Designing a nanobody against an eL8/eL30/eS12/Gadd45 domain protein

The target is a ribosomal protein eL8/eL30/eS12/Gadd45 domain-containing protein from Peptostreptococcaceae.

Target sequence: MKSSVLTLLGFAAKSGNLVTGEDALVNEIRRNSLRLLIIAQDASDNTKKKLSDKAKSYGVDFYICFSKDEISRAIGKENRAAVGIKNAEFHKRLKELLGGEPYVKDKGI

Starting nanobody, numbered sequentially along the chain: QVQLQESGGGLVQAGGSLRLSCAASERTDSFFLLGWFRQGPGKEREFAAAILWSVNTAYYADSVKGRFTISRDNDKNTVYLQMNSLKPDDTAVYYCAATKREDIDTGLEVSDYDYWGQGTQVTVSS

Modelled complex:
Amino acid sequence: MKSSVLTLLGFAAKSGNLVTGEDALVNEIRRNSLRLLIIAQDASDNTKKKLSDKAKSYGVDFYICFSKDEISRAIGKENRAAVGIKNAEFHKRLKELLGGEPYVKDKGI
Amino acid sequence: QVQLQESGGGLVQAGGSLRLSCAASERTDSFFLLGWFRQGPGKEREFAAAILWSVNTAYYADSVKGRFTISRDNDKNTVYLQMNSLKPDDTAVYYCAATKREDIDTGLEVSDYDYWGQGTQVTVSS
């Protein structure tokens, strides 16, 4: 499960189906074009809050999982705290591998 | 058991186009990855392009990106490699390759692929 998700993120990156960068991710969320968001567990609290709040507001599935190192190595980049998926097939397959319900945190809890 | 047969190789002028075919002995959607490697003169076999079946998405080596397009015809159990804007450096034996294993590393290495065709020669003259 864990290695399969990271492997699939690597395929998304090399096929041009991965969005990374906090500003780019926020823009895609606002445009209703981001289907899935994965945020590293060791991302800063500001990053986790900003991205998860935005994803929640726009109804984007998101998960807080893996480390920055794991995500970065999987996609062939450095220092990446979050990644996003616009492609429906990757979204469907990643959701299956992640075990179902996306992480959604209610405001104020 | 699994058999892959390439066809469509030949001699072509630089700037030209060629389409390779790989016929599989079973449905192409039974594979995790199905694609193409190539081996130029005096070089190691290197990745060119593949389709990741579970998400119906192709990925390419940087050296061929924008010039090569991989596609498939599930009804004919066939994968194609459309090669445009060919350069002398594209001269190689082209191999169809596949794997059913999902526990592979990157999908870019020869060791990730279990099934191989015999190869078809592509020669690009200047």
């Amino acid at each position: 499960m864990k290695s399969s998700v990271l492997t699939l993120l690597g395929f998304a990156a090399k096929s041009g189906n991965l969005v990374t960068g906090e500003d780019a991710l926020v823009n895609e969320i606002r445009r209703n074009s981001l289907r899935l968001l994965i945020i590293a567990q060791d991302a800063s609290d500001n990053t986790k809050k900003k991205l998860s709040d935005k994803a929640k507001s726009y109804g984007v599935d998101f998960y807080i999982c893996f480390s920055k190192d794991e995500i970065s190595r999987a996609i062939g980049k450095e220092n990446r705290a979050a990644v996003g998926i616009k492609n429906a097939e990757f979204h469907k397959r990643l959701k299956e591998l992640l075990g179902g319900e996306p992480y959604v945190k209610d405001k104020g809890i | 058991q699994v058999q892959l047969q390439e066809s469509g190789g030949g001699l072509v002028q630089a700037g030209g186009s060629l389409r390779l075919s790989c016929a599989a002995s079973e449905r192409t959607d039974s594979f995790f990855l199905l694609g193409w490697f190539r081996q130029g003169p005096g070089k190691e076999r290197e990745f060119a392009a593949a389709i990741l079946w579970s998400v119906n998405t192709a990925y390419y080596a940087d050296s061929v990106k924008g010039r090569f397009t991989i596609s498939r015809d599930n009804d004919k159990n066939t994968v194609y490699l459309q090669m445009n804007s060919l350069k002398p450096d594209d001269t190689a034996v082209y191999y169809c390759a596949a794997t059913k294993r999902e526990d592979i590393d990157t999908g870019l290495e020869v060791s990730d692929y279990d099934y191989w065709g015999q190869g078809t020669q592509v020669t690009v003259s200047s």

Every structure and every effect on binding described here is a computed prediction, with nothing measured.

The first trial gives the nanobody leucine in place of Tyr59, leucine in place of Ile104 and glutamine in place of Asp105. The set is predicted to be tolerated, with no real gain, so the starting design remains the current lead. In CDR2, Leu59 lies against target Phe11, Lys14 and Ser15 just as tyrosine does, suggesting that a nonaromatic side chain can cover this patch. In CDR3, Leu104 gains a backbone hydrogen bond to target Thr7, while position 105 loses its faint contact there.

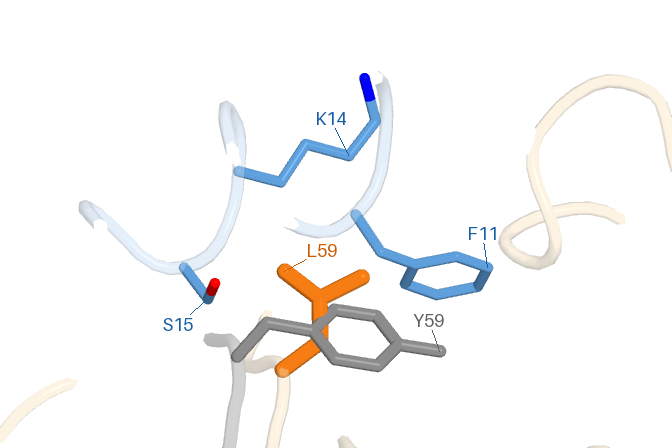
Leucine in place of Tyr59 beside target Phe11, Lys14 and Ser15, with the old side chain gray, the new one orange and the target's residues blue. Throughout, dashed lines are the polar contacts of just the one model drawn; only those that persist from model to model count as bonds in the text.

Trial 2 puts leucine in place of Val55, isoleucine in place of Thr57 and glutamate in place of Asp112. This variant outperforms in silico and becomes the current lead. Val55 touches target Glu89, Phe90 and Arg93, whereas Leu55 meets only Phe90. Ile57 keeps threonine's contact with that ring, and position 112 stays off the target. More hydrocarbon around Phe90 may help, though no replacement is tested alone.

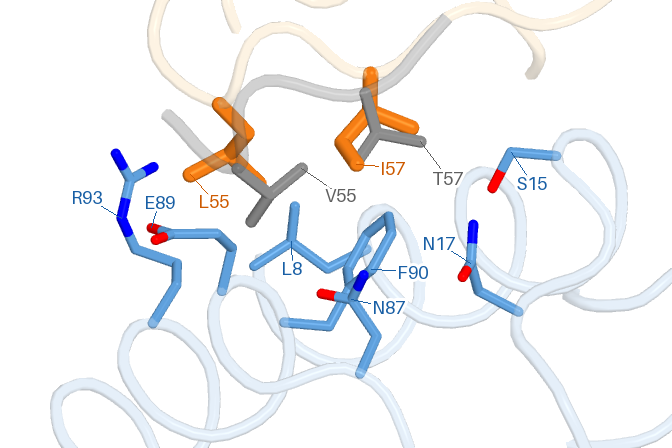
Leucine in place of Val55 and isoleucine in place of Thr57, near target Glu89, Phe90 and Arg93.

Trial 3 tries valine in place of Leu55, phenylalanine in place of Ile104 and serine in place of Thr106. By the model, it is far less likely to bind. No reliable placement emerges, so its contacts are unknown. Valine already serves at 55 in the starting design, which casts more suspicion on CDR3, where Ile104 grazes target Thr7 and Phe11 and Thr106 makes a backbone hydrogen bond with target Lys14.

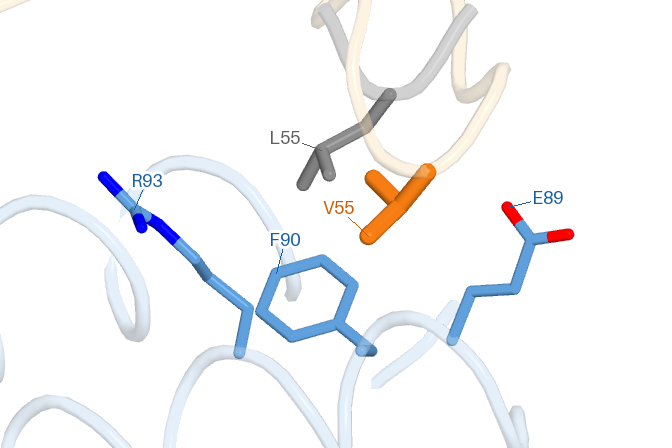
Valine in place of Leu55, with target Glu89, Phe90 and Arg93.

Next come glutamine in place of Phe32, alanine in place of Leu52 and isoleucine in place of Leu55. They are predicted to destabilize the complex severely, leaving its geometry uncertain. In the current lead, Phe32 of CDR1 rests on target Phe11, Leu55 on target Phe90, and Leu52 on both. A polar amide and a lone methyl group would plausibly cover those rings poorly.

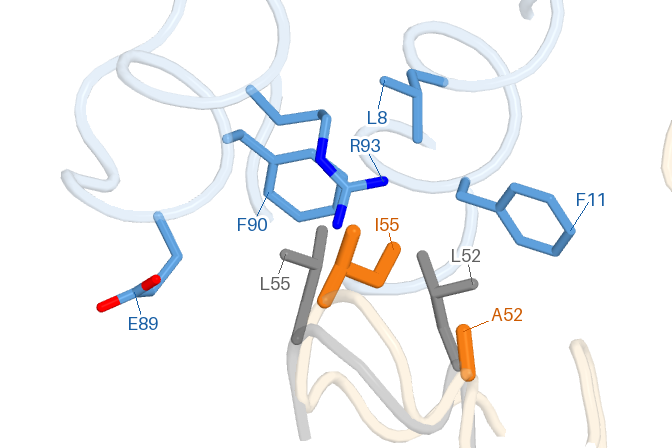
Isoleucine in place of Leu55 and alanine in place of Leu52, overlaid on the earlier pose near target Phe11 and Phe90.

Trial 5 combines leucine in place of Phe32, leucine in place of Ala58 and tryptophan in place of Gly107. The result is computed to be highly unfavorable, and the model cannot settle on a complex. Leucine removes an aromatic partner for target Phe11. Ala58 and Gly107 only brush target Ser15 and Phe11, respectively, but may lack room to grow.

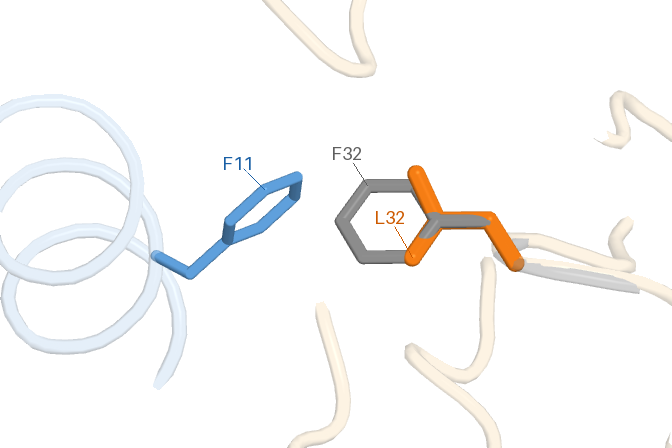
Leucine in place of Phe32, overlaid on the earlier pose beside target Phe11.

With isoleucine in place of Leu33, aspartate in place of Tyr59 and leucine in place of Ile104, trial 6 underperforms badly in silico. No trustworthy arrangement is found. Leu104 is tolerated in the first trial, so the likelier causes are altered branching at 33 and a short, charged side chain at 59, both positions that contact the nonpolar ring of target Phe11.

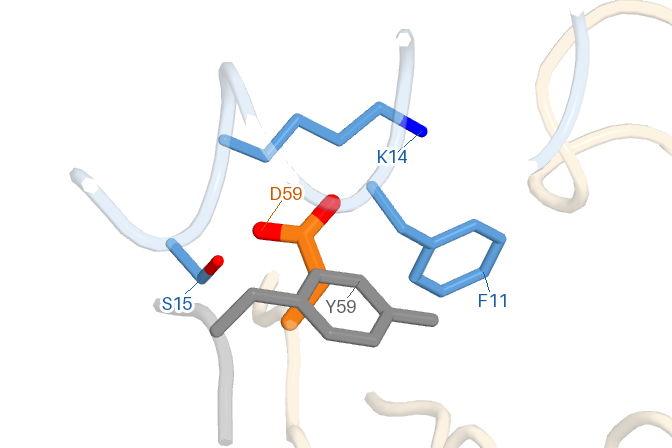
Aspartate in place of Tyr59, with target Phe11, Lys14 and Ser15.

Trial 7 introduces serine in place of Ile57, arginine in place of Tyr59 and arginine in place of Leu108. These are predicted to be very damaging, and the docking becomes uncertain. Tyr59 and Leu108 both lie against target Lys14, whose positive charge could repel the arginines. Serine also offers target Phe90 little nonpolar surface.

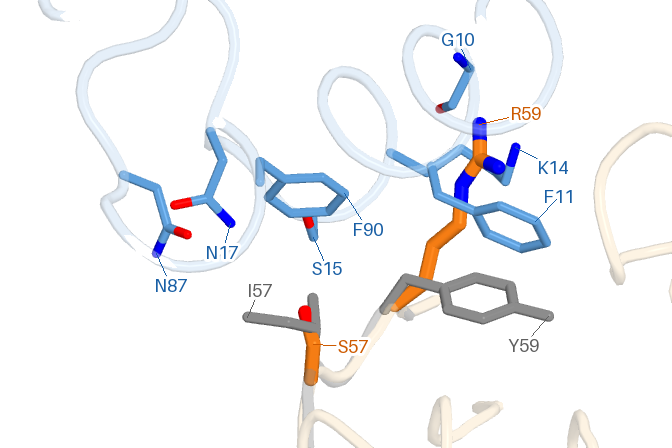
Arginine in place of Tyr59 and serine in place of Ile57, overlaid on the earlier pose near target Phe11, Lys14 and Phe90.

Trial 8 has threonine in place of Ile57, valine in place of Ala58 and phenylalanine in place of Tyr59. It is less likely to bind, by the model, and lacks a dependable structure. Threonine gives back some hydrocarbon at target Phe90, and valine adds bulk near target Ser15. The missing hydroxyl at 59 is a doubtful explanation, since the tolerated leucine lacks it too.

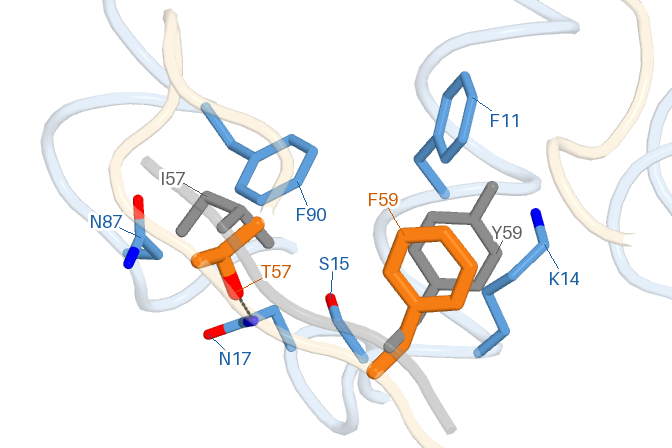
Phenylalanine in place of Tyr59 and threonine in place of Ile57, near target Phe11, Lys14, Ser15 and Phe90.

Trial 9 brings arginine in place of Ser54, arginine in place of Lys100 and proline in place of Val110. The combination is predicted to be advantageous, and all three enter the current lead. None of these CDR2 and CDR3 positions holds a lasting contact with the target before or after, so contacts do not explain the gain.

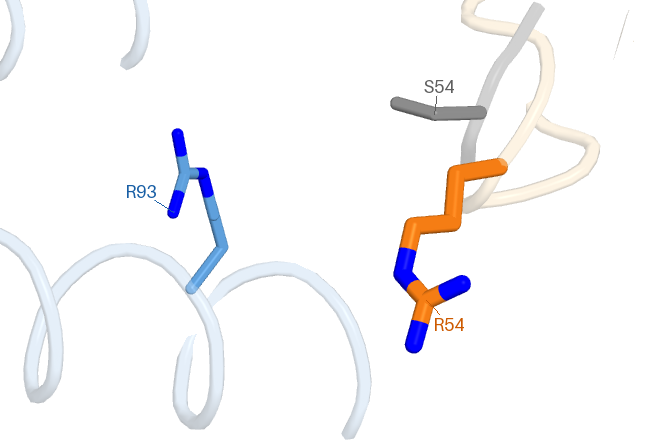
Arginine in place of Ser54, with target Arg93.

Trial 10 tests methionine in place of Leu52, tryptophan in place of Asp105 and isoleucine in place of Gly107. It is computed to be strongly unfavorable, with no clear binding mode. Flexible methionine may fit target Phe11 and Phe90 less neatly than leucine. The other replacements add bulk where CDR3 only skims target Thr7 and Phe11, and could distort the loop.

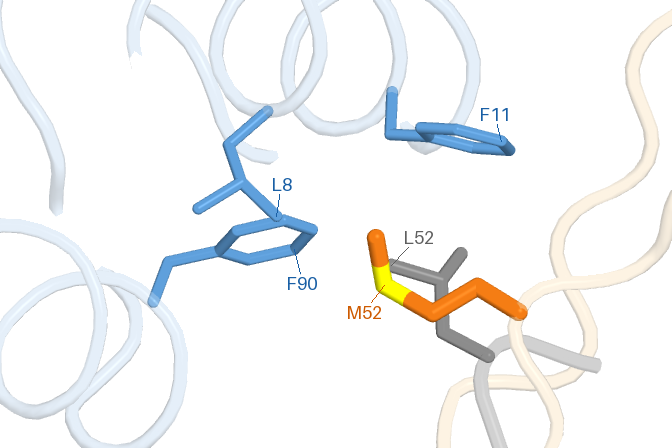
Methionine in place of Leu52, with target Leu8, Phe11 and Phe90.

Trial 11 uses glycine in place of Asn56, phenylalanine in place of Leu108 and phenylalanine in place of Tyr113. These are predicted to stabilize the complex and are carried into the current lead. Where Leu108 meets only target Lys14, Phe108 also reaches target Phe11, plausibly because its ring is broader. Positions 56 and 113 stay clear of the target but could still contribute. Elsewhere, Phe32 gains contact with target Thr7, Leu55 reaches target Arg93, and Arg54 forms a salt bridge with target Glu96.

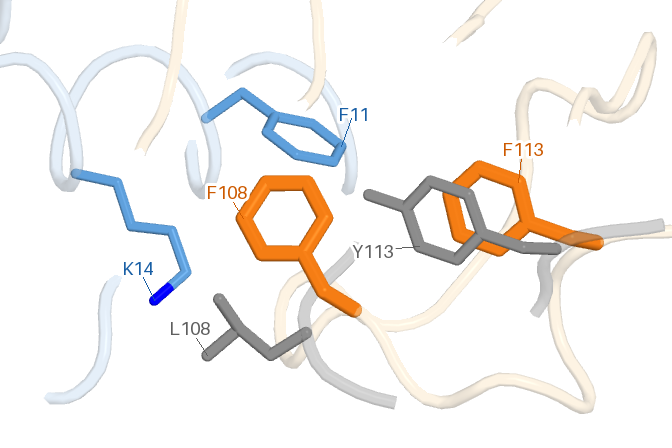
Phenylalanine in place of both Leu108 and Tyr113, with target Phe11 and Lys14.

Trial 12 places phenylalanine in place of Leu52, tryptophan in place of Tyr59 and tryptophan in place of Ile104. The variant is much less likely to bind, by the model, which cannot position it reliably. All three original residues touch target Phe11, so larger rings may crowd it. The current lead's hydrogen bonds from Tyr59 to the Phe11 backbone, and from the Ile104 backbone to target Thr7, could suffer too.

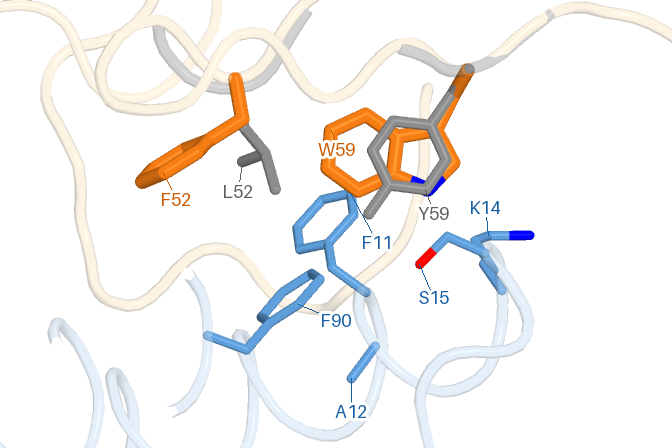
Tryptophan in place of Tyr59 and phenylalanine in place of Leu52, overlaid on the earlier pose near target Phe11, Lys14 and Phe90.

In trial 13, tryptophan in place of Leu52, tyrosine in place of Leu55 and threonine in place of Ile104 are predicted to be severely damaging. The complex is left unresolved. Leu52 spans target Phe11 and Phe90, and Leu55 sits against the target helix bearing Glu89, Phe90 and Arg93; bulky rings may fit neither site. Threonine also makes a contact with Phe11 more polar.

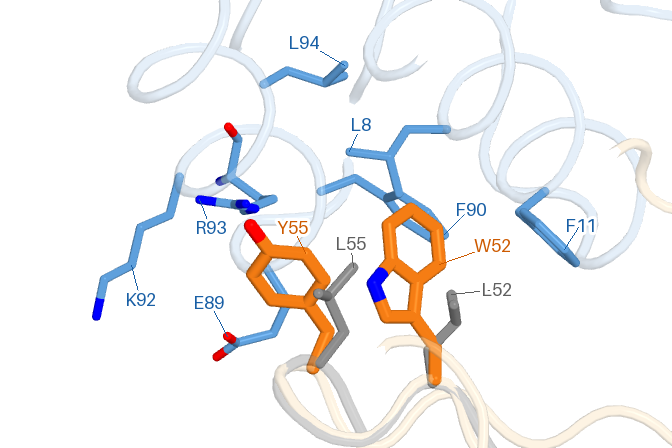
Tyrosine in place of Leu55 and tryptophan in place of Leu52, overlaid on the earlier pose near target Phe11, Phe90 and Arg93.

Trial 14 takes proline in place of Arg54, glycine in place of Asp105 and aspartate in place of Thr106. It underperforms by a wide margin in silico. Proline loses the salt bridge to target Glu96 and the contact with target Arg93, and relief from the neighboring like charge apparently does not compensate. Gly105 still grazes target Phe11, but Ile104 loses its packing there. Asp106 keeps threonine's contacts with target Gly10, Phe11 and Lys14, though a charge may sit poorly against the ring.

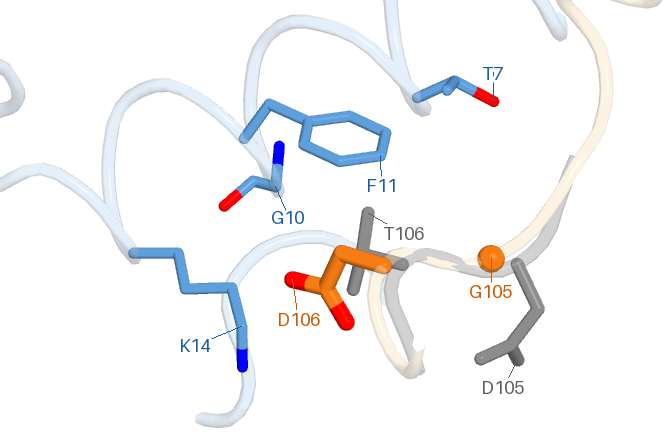
Aspartate in place of Thr106 and glycine in place of Asp105, with target Thr7, Gly10, Phe11 and Lys14.

Trial 15 joins leucine in place of Phe32, tyrosine in place of Leu33 and serine in place of Asp103. A large destabilization is predicted, with no credible placement. Phe32 covers target Thr7, Leu8 and Phe11, Leu33 adjoins Phe11, and Asp103 touches target Ser3. Moving the aromatic ring along CDR1 may spoil this fit.

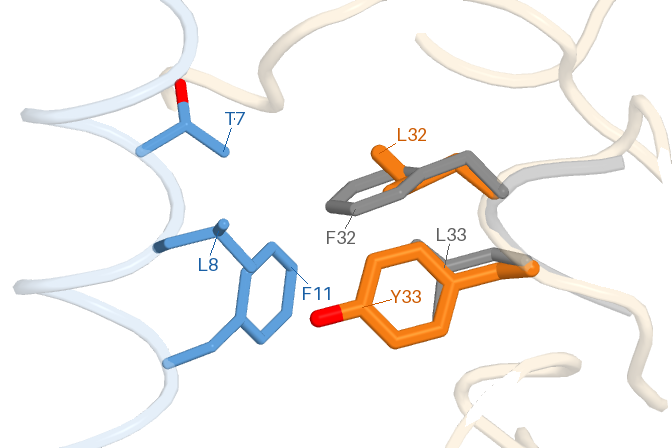
Leucine in place of Phe32 and tyrosine in place of Leu33, overlaid on the earlier pose near target Thr7, Leu8 and Phe11.

Trial 16 carries tyrosine in place of Phe32, histidine in place of Tyr59 and glutamine in place of Thr106. It is computed to be very unfavorable, and its orientation is uncertain. All three positions border target Phe11. Tyrosine adds a hydroxyl near target Leu8, histidine may miss the hydrogen bond to the Phe11 backbone, and glutamine may be too long beside target Gly10.

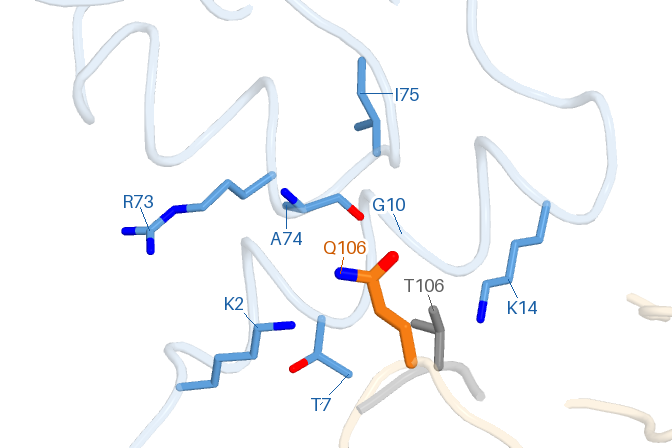
Glutamine in place of Thr106, near target Thr7, Gly10 and Lys14.

Trial 17 sets serine in place of Asp103, leucine in place of Thr106 and methionine in place of Phe108. By the model, binding is far less likely. Ser103 trades contact with target Ser3 for a hydrogen bond to the backbone of target Lys2. Leu106 keeps target Gly10 and Phe11, and Met108 keeps Phe11, but both lose target Lys14, suggesting that covering this lysine matters.

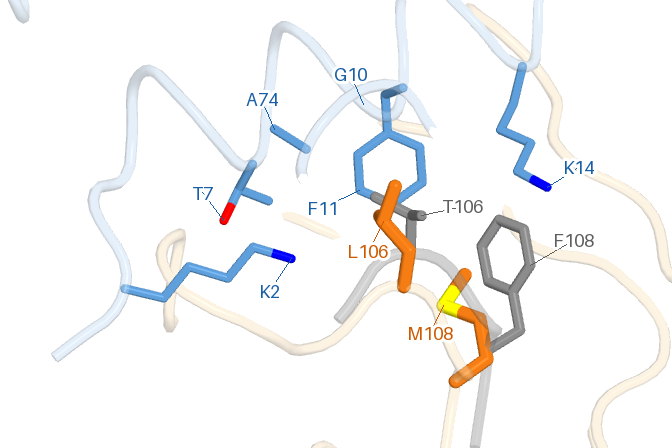
Leucine in place of Thr106 and methionine in place of Phe108, near target Gly10, Phe11 and Lys14.

The best design overall comes from trial 11 and includes the replacements of trials 2 and 9. It far outperforms the starting nanobody in silico, although its predicted interface is only moderately confident.

Its sequence is: QVQLQESGGGLVQAGGSLRLSCAASERTDSFFLLGWFRQGPGKEREFAAAILWRLGIAYYADSVKGRFTISRDNDKNTVYLQMNSLKPDDTAVYYCAATRREDIDTGFEPSEFDYWGQGTQVTVSS

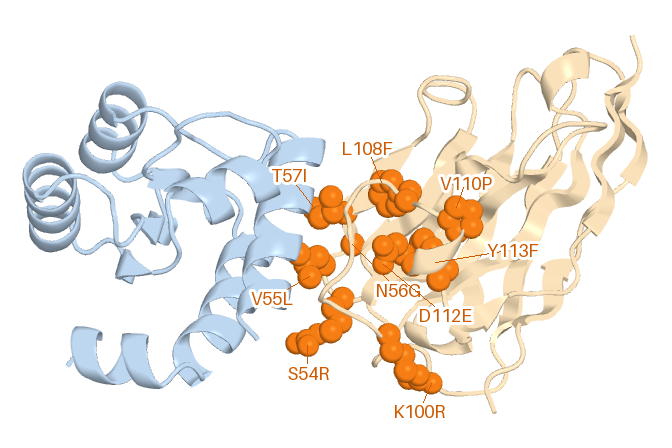
The final complex, with the target pale blue, the nanobody pale orange and the side chains that differ from the start as orange spheres.

For this target, the predictions favor a close, largely nonpolar fit around its helical residues Phe11 and Phe90. On the nanobody, that means phenylalanine at 32, leucine at 33 and 52, and medium-sized aliphatic residues at 55, 57 and 104. They also favor covering target Lys14 with Tyr59, the compact Thr106 and the aromatic Phe108, although leucine is tolerated at 59 in the starting design. Charge suits the helix bearing target Arg93 and Glu96, which form salt bridges with nanobody Glu102 and Arg54, respectively.

The predictions disfavor resizing Leu52, replacing Phe32 or Thr106, adding charge at 59 or 108, and enlarging Ala58 or Gly107. Because every trial changes several residues together, each of these preferences remains an inference.